# A minibinder against a DsbD N-terminal domain

The surface covered by the binder combined exposed loops, neighbouring strands and a short helical turn, with hydrophobic side chains lying among acidic ones. It belonged to a Sphingobacteriales protein containing the N-terminal domain of the thiol:disulfide interchange protein DsbD. All structures and binding changes described here came from a computational model of the interface, and none was measured.

Target sequence: MSDVVIWGFSTNKIGDKTYEVHFTPVVQSPWHIYSQTSPEGGALPTSISFNKNPLAVIDGNPKEVGKIVSKYEDVFGVTVKYFDGKADFVQTVKVRSNVKTNISGSIEFMICNDEECLPPQTVSFNIPLQ

Starting binder sequence: GKRRYKRFFRAFKRFVDRLEEEGIEDPEEIRRLVEEFLREFRRRNPDQSEVVDEFKRLIEESEFTIRNLNADLFIFYKALQ

Predicted complex (target, then binder):
Amino acid sequence: MSDVVIWGFSTNKIGDKTYEVHFTPVVQSPWHIYSQTSPEGGALPTSISFNKNPLAVIDGNPKEVGKIVSKYEDVFGVTVKYFDGKADFVQTVKVRSNVKTNISGSIEFMICNDEECLPPQTVSFNIPLQ
Amino acid sequence: GKRRYKRFFRAFKRFVDRLEEEGIEDPEEIRRLVEEFLREFRRRNPDQSEVVDEFKRLIEESEFTIRNLNADLFIFYKALQ
């Protein structure tokens, strides 16, 4: 029972009351995970959702770091986008005060290789901002 | 394999795209429309009844949303030999 993907979570403070939160999927070769910008209608794009926290503001959408491969899926009429190798999803978060707090939520994603896909998966996170 | 059933996959994808374009989001309404589509497609394409029946099994436990239908169709296509 090996996991094809293992998510890593880390934070770093980049300014006053401002953090970067890293969501880092470690995906076994030859599997790949899809960009947040991959169109609906093919494989499921990665989606990161945050639970409400009145002490924290989710500033914009997560940025993507990694090499994107585009592949046209003619049967589906869409061009899917997935990462070749390492990927990182980076969310800027601003806190309203110096009181220590966490961010929590879930990531929904899908992983495929050239021959098969696993069903969509969801992982939960609860990450301290420190 | 996959080649024989491309007509089904293209037809179902277009059907789902139409649901999205028409703004149909109620899972119960989507379920009814999907069942009607699959029944009619099967009737008109008896040589593809196997792929229709297997897809019906795949989606039986899913919530009927545009998002889930797209994902299930993609998973199913990749799984065919």

The 81-residue binder met the target through its first and fourth helices. Each trial was made from the working design, meaning the best design up to that point.

Trial 1. A variant was built from the starting binder with Phe74 to Gln and Tyr77 to Trp. It was predicted to be the weaker binder, and could not be placed reliably on the target. Phe74 had nestled among the target's Gly42, Ala43, Glu73, Phe76, Cys112 and Cys117, while Tyr77 had rested against its Val75 and Phe76. A polar amide in the first site or a larger ring in the second could have been responsible.

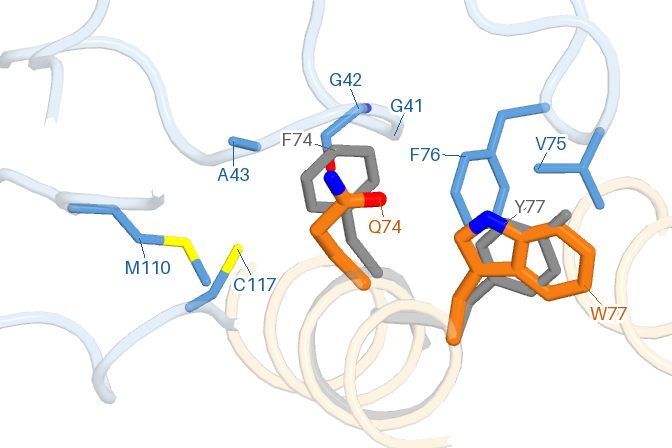
Phe74 to Gln and Tyr77 to Trp near target Gly42, Val75, Phe76 and Cys117, with old side chains gray, new ones orange and target residues blue. In every panel, a dashed line is a polar contact in that particular model; the discussion ignores those that don't recur across predictions.

Trial 2. With Phe9 to Val, Glu20 to Lys and Asn68 to Leu, the binder gained predicted affinity. Val9 touched both Val75 and Phe76 of the target, where Phe9 had reached only Val75. Leu68 found target Pro120, a nonpolar partner that Asn68 had not engaged, and position 20 made no lasting contact in either form. Binder Ile75 also reached target Cys117, while Lys6 lost its salt bridge to target Asp74. All three substitutions entered the working design.

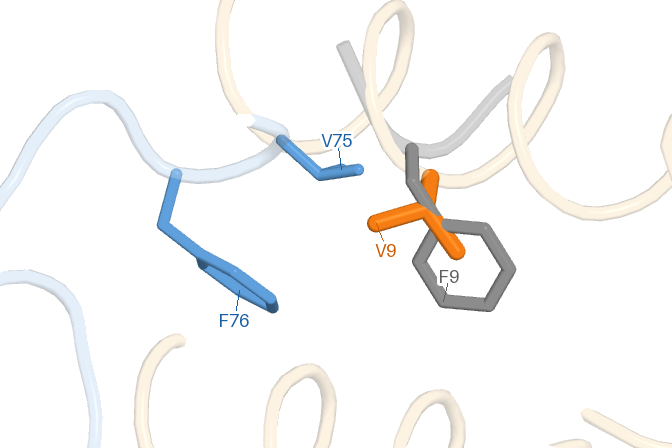
Phe9 to Val beside target Val75 and Phe76.

Trial 3. When Lys13 to Asn, Arg67 to Tyr and Tyr77 to Leu were introduced, predicted affinity fell sharply, and no dependable complex emerged. Lys13 had lain along target Gly41 and Phe76, and Arg67 had covered target Leu44 while pairing with Glu108. Two long cationic side chains and the ring at 77 were removed together, so the loss could not be apportioned.

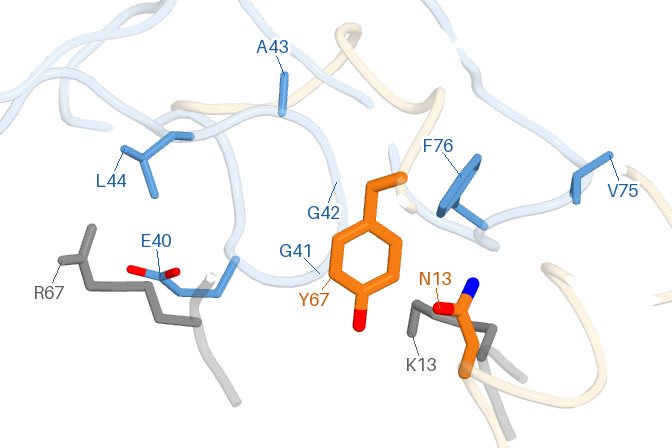
Arg67 to Tyr and Lys13 to Asn, laid onto the earlier design's pose, near target Gly41, Leu44 and Phe76.

Trial 4. Val9 to Phe restored the original residue, giving a binder predicted to be neither appreciably stronger nor weaker. The ring touched target Val75 but not Phe76. Binder Lys20 gained a salt bridge to target Glu40, and Ile75 lost contact with Cys117. Val9 was retained, although the gain in trial 2 now seemed more likely to have come from Leu68, Lys20 or both.

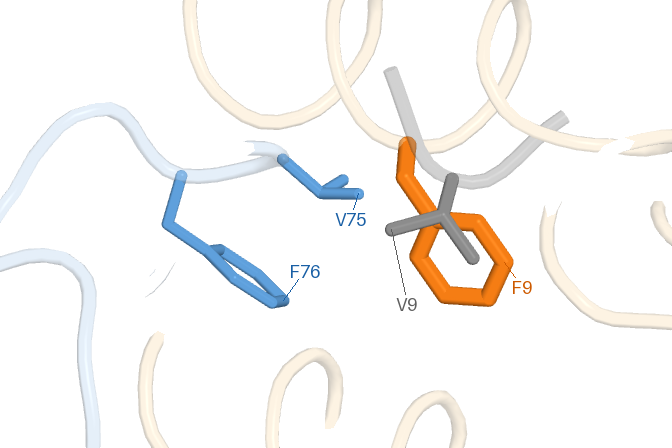
Val9 to Phe beside target Val75 and Phe76.

Trial 5. The variant carrying Arg10 to Glu and Phe74 to Tyr lost much of its predicted affinity and had no well-defined position on the target. Arg10 had touched target Val75, and glutamate there would put a negative charge near target Asp74. Tyrosine would add a hydroxyl to the closely surrounded ring at 74. Either could have been costly.

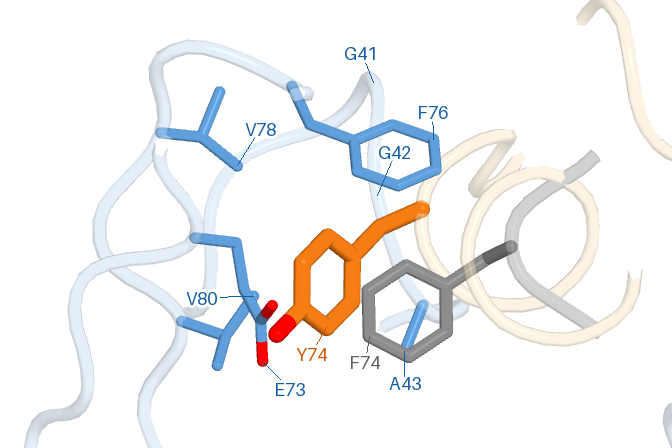
Phe74 to Tyr, laid onto the earlier design's pose, among target Gly42, Ala43, Glu73, Phe76, Val78 and Val80.

Trial 6. When Ala79 to Asn was made, predicted affinity rose. Alanine had only grazed target Glu115, whereas asparagine lay against Glu116 and hydrogen-bonded to the backbone of Cys117. A short amide apparently suited this exposed stretch of main chain. Elsewhere, binder Lys13 and Arg67 gained hydrogen bonds to the target backbone at Phe76 and Pro45, respectively, and Lys20 paired with Glu40, although Lys78 left Glu116. Asn79 joined the working design.

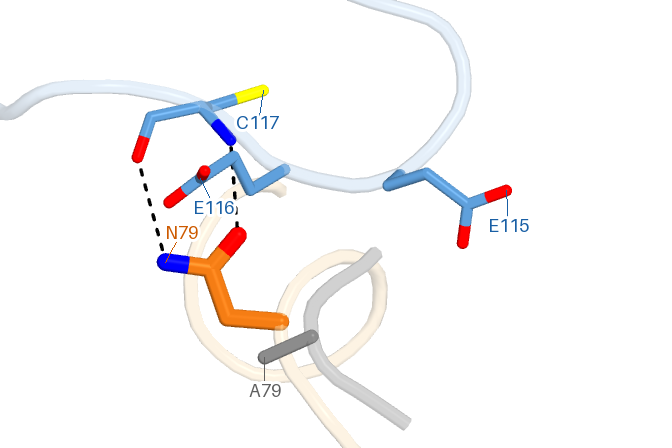
Ala79 to Asn beside target Glu115, Glu116 and Cys117.

Trial 7. Ile66 to Gln, Arg67 to Ser and Tyr77 to Phe together gave a far weaker predicted binder, with no reliable placement. Ile66 had merely brushed target Glu40. Serine lacked the reach and charge with which Arg67 had engaged target Leu44, Pro45 and Glu108, and Phe77 lacked the tyrosine hydroxyl. The loss at 67 was a plausible cause, but it was not isolated.

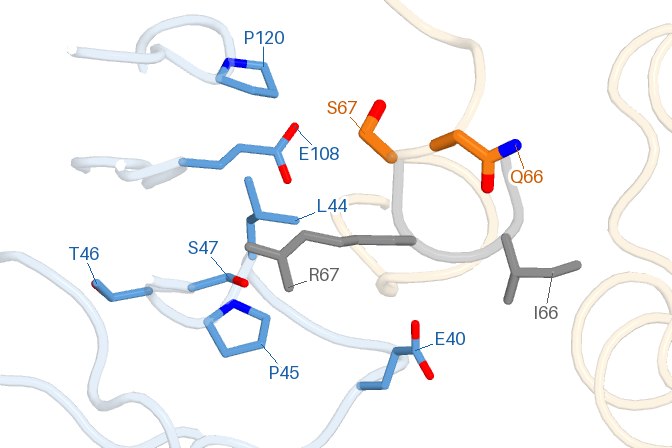
Arg67 to Ser and Ile66 to Gln, laid onto the earlier design's pose, near target Glu40, Leu44, Pro45 and Glu108.

Trial 8. The Ala71 to Gly variant lost predicted affinity heavily, and its bound arrangement became uncertain. The alanine methyl group had sat against target Leu44. Glycine removed that group and also favors helices less, so both the local fit and the stability of the fourth helix may have suffered.

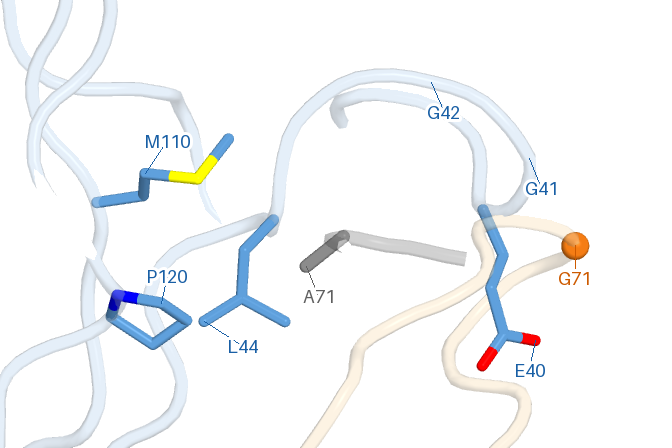
Ala71 to Gly, laid onto the earlier design's pose, near target Leu44, Met110 and Pro120.

Trial 9. With Ile75 to Val in the binder, predicted affinity roughly held. Both residues touched target Met110, and valine exchanged a contact with Pro120 for one with Cys117. This nonpolar patch seemed to accept either branched side chain, and Ile75 stayed.

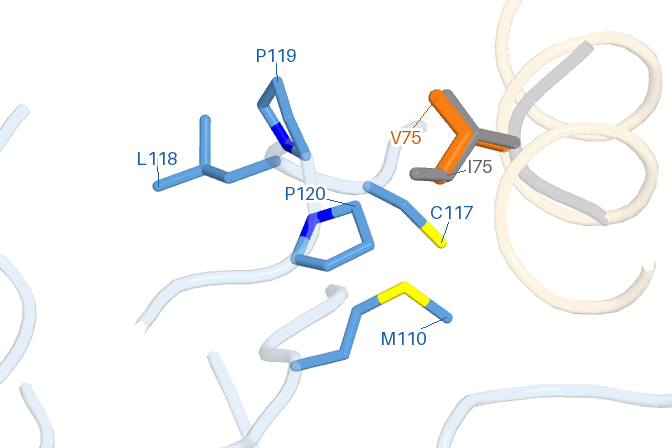
Ile75 to Val near target Met110, Cys117 and Pro120.

Trial 10. The Tyr77 to Val variant was predicted to bind far more weakly. Valine still touched target Val75 and Phe76, but the binder's first helix lost contacts: Lys6 with Val75, and Lys13 with Gly41 and the Phe76 backbone. The broad tyrosine side chain may have helped seat both helices against the target in a way that valine could not.

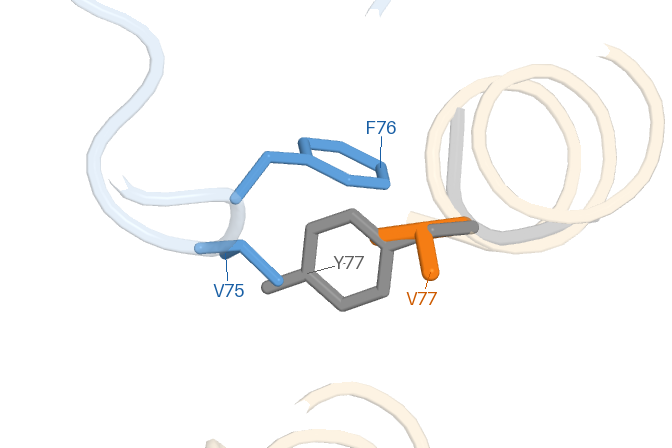
Tyr77 to Val beside target Val75 and Phe76.

Trial 11. Given Lys20 to Arg and Asn70 to Tyr, the binder gained predicted affinity. Arg20 kept the salt bridge to target Glu40. Tyr70 spread over target Glu40 and Gly41, where asparagine had touched only Gly41. Since glycine leaves the backbone exposed, this loop probably offered a good resting place for a flat ring. Both substitutions were carried forward.

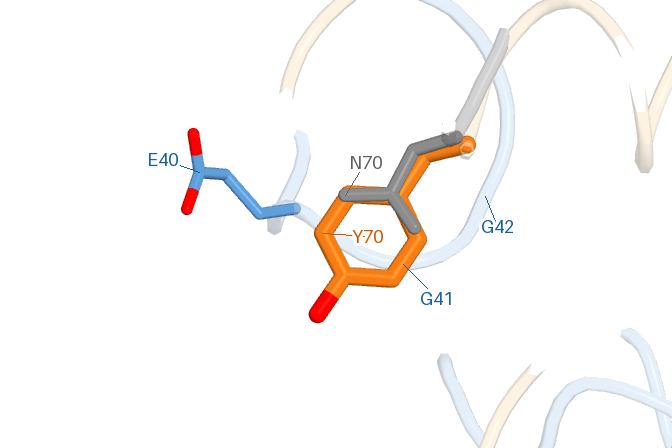
Asn70 to Tyr against target Glu40, Gly41 and Gly42.

Trial 12. When Arg10 to Ala and Leu73 to Tyr were combined, predicted affinity dropped steeply, and the complex could not be modelled with confidence. Arg10 had been pairing with target Asp74 and touching Val75, and alanine could form no such salt bridge. Leu73 had adjoined target Phe76, which tyrosine may have crowded. The two effects were not separated.

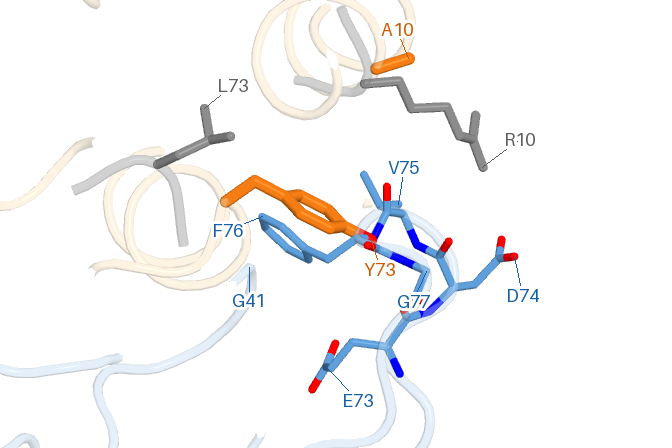
Arg10 to Ala and Leu73 to Tyr, laid onto the earlier design's pose, near target Asp74, Val75 and Phe76.

Trial 13. A variant was built with Arg67 to Phe, Leu68 to Val and Leu73 to Val. It was much the weaker binder in the prediction, again without a reliable placement. Phenylalanine could not replace the polar bonds of Arg67 to target Pro45 and Glu108. The shorter valines may also have fallen short of target Pro120 and Phe76, which the leucines had touched.

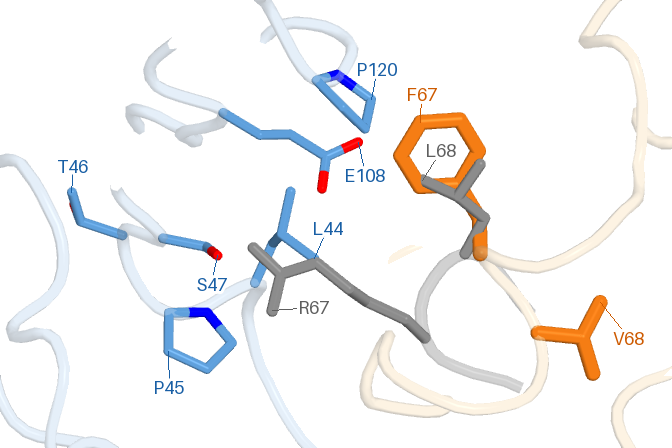
Arg67 to Phe and Leu68 to Val, laid onto the earlier design's pose, near target Leu44, Glu108 and Pro120.

Trial 14. The Arg67 to Lys variant kept about the same predicted affinity. Lysine preserved the contact with target Leu44 and the salt bridge to Glu108, but not the hydrogen bond to the Pro45 backbone. Binder Ile75 reached target Pro119, while Lys13 lost its packing against Phe76. Length and positive charge thus seemed to matter more at 67 than the hydrogen bond. Arg67 remained.

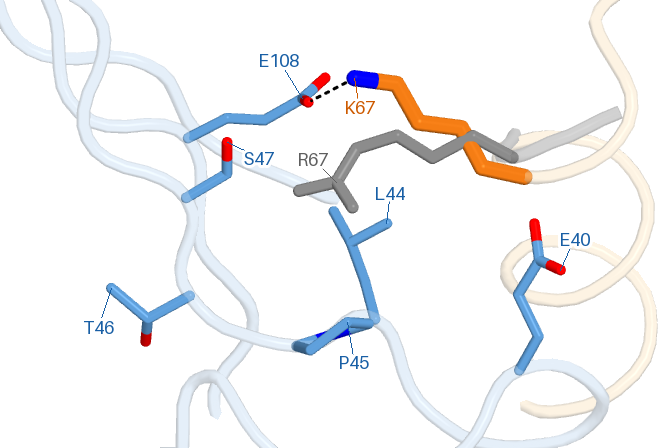
Arg67 to Lys near target Leu44, Pro45 and Glu108.

Trial 15. When Arg67 to His, Tyr77 to Met and Asn79 to Arg were introduced, predicted affinity fell a long way. His67 still met target Leu44, but offered Glu108 a hydrogen bond in place of a salt bridge and lost the bond to Pro45. Met77 kept contact with target Val75 and Phe76, while Arg79 only skimmed Glu115 and gave up the Cys117 bond. Binder Ala71 also shifted from target Leu44 to Met110, and Ile75 left Pro120. Any of the three substitutions could have contributed.

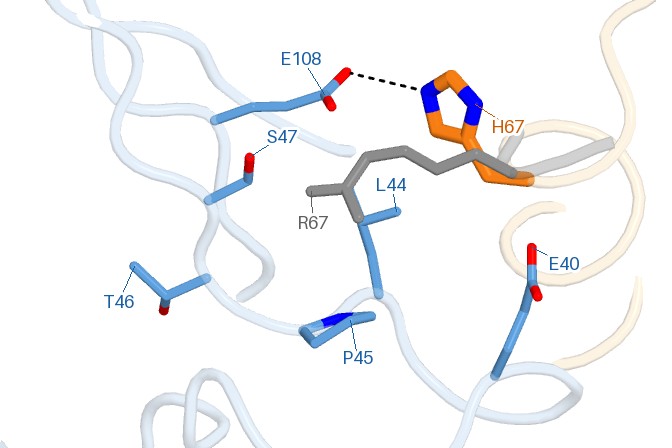
Arg67 to His near target Leu44, Pro45 and Glu108.

Trial 16. Val9 to Trp, Arg67 to Gln and Asn79 to Trp produced a far weaker predicted binder. Trp9 touched target Val75 but not Phe76, and the neighbouring Lys6 and Arg10 lost their hold on that turn. Gln67 retained only target Leu44, and Trp79 lost Glu116 and the Cys117 bond. Added bulk apparently did not make up for the missing polar interactions, though no single cause was established.

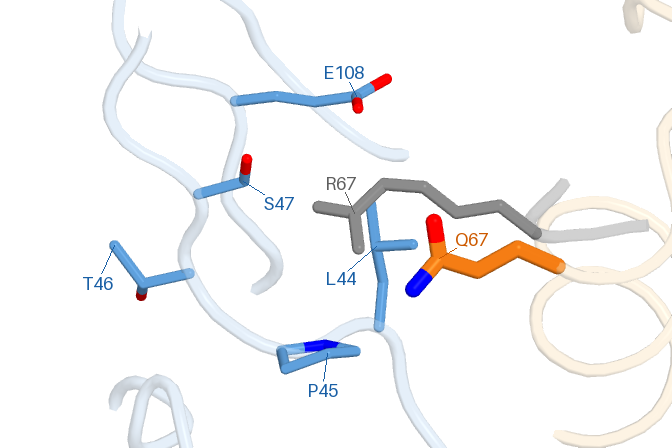
Arg67 to Gln near target Leu44, Pro45 and Glu108.

Trial 17. With Arg20 to Lys, the binder essentially kept its predicted affinity. Either cation formed the salt bridge to target Glu40, which pointed to Tyr70 as the main source of the gain in trial 11. Arg20 was retained.

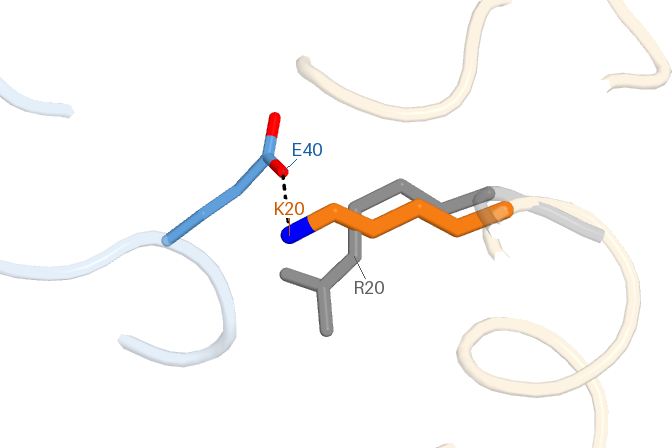
Arg20 to Lys beside target Glu40.

The best design overall was that of trial 11, which had a confidently modelled interface and was predicted to bind far better than the starting binder. It carried Phe9 to Val, Glu20 to Arg, Asn68 to Leu, Asn70 to Tyr and Ala79 to Asn.

Final binder sequence: GKRRYKRFVRAFKRFVDRLREEGIEDPEEIRRLVEEFLREFRRRNPDQSEVVDEFKRLIEESEFTIRLLYADLFIFYKNLQ

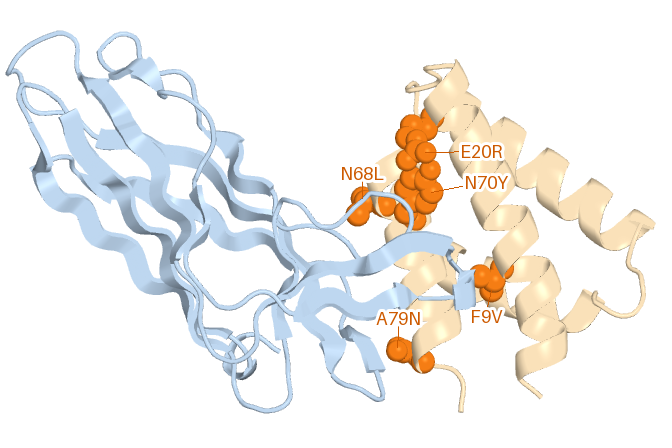
The whole final complex, with the target pale blue, the binder pale orange and the side chains that differ from the start as orange spheres.

The predictions favored a largely nonpolar centre on the binder's fourth helix. Ala71 lay against target Leu44, Phe74 between the target's glycine-rich loop, Phe76 and Cys117, and Ile or Val at 75 against Met110. Leu73 and Tyr77, with Val or Phe at 9, covered the target's Val75–Phe76 turn. At the edges, the predictions favored Tyr70 over target Glu40 and Gly41, Asn79 at the Cys117 backbone and, less certainly, Leu68 against Pro120. They also favored long cations facing the target's acids: Arg or Lys at 67 for Glu108, either at 20 for Glu40, and Arg10 for Asp74.

The clearest things to avoid were glycine at 71 and valine at 77, each costly by itself in the predictions. Variants that replaced Arg10, Lys13, Leu73 or Phe74, removed the charge at 67 or put a bulky residue at 79 also fared worse. Those changes always came with others, so the case against each was less firm.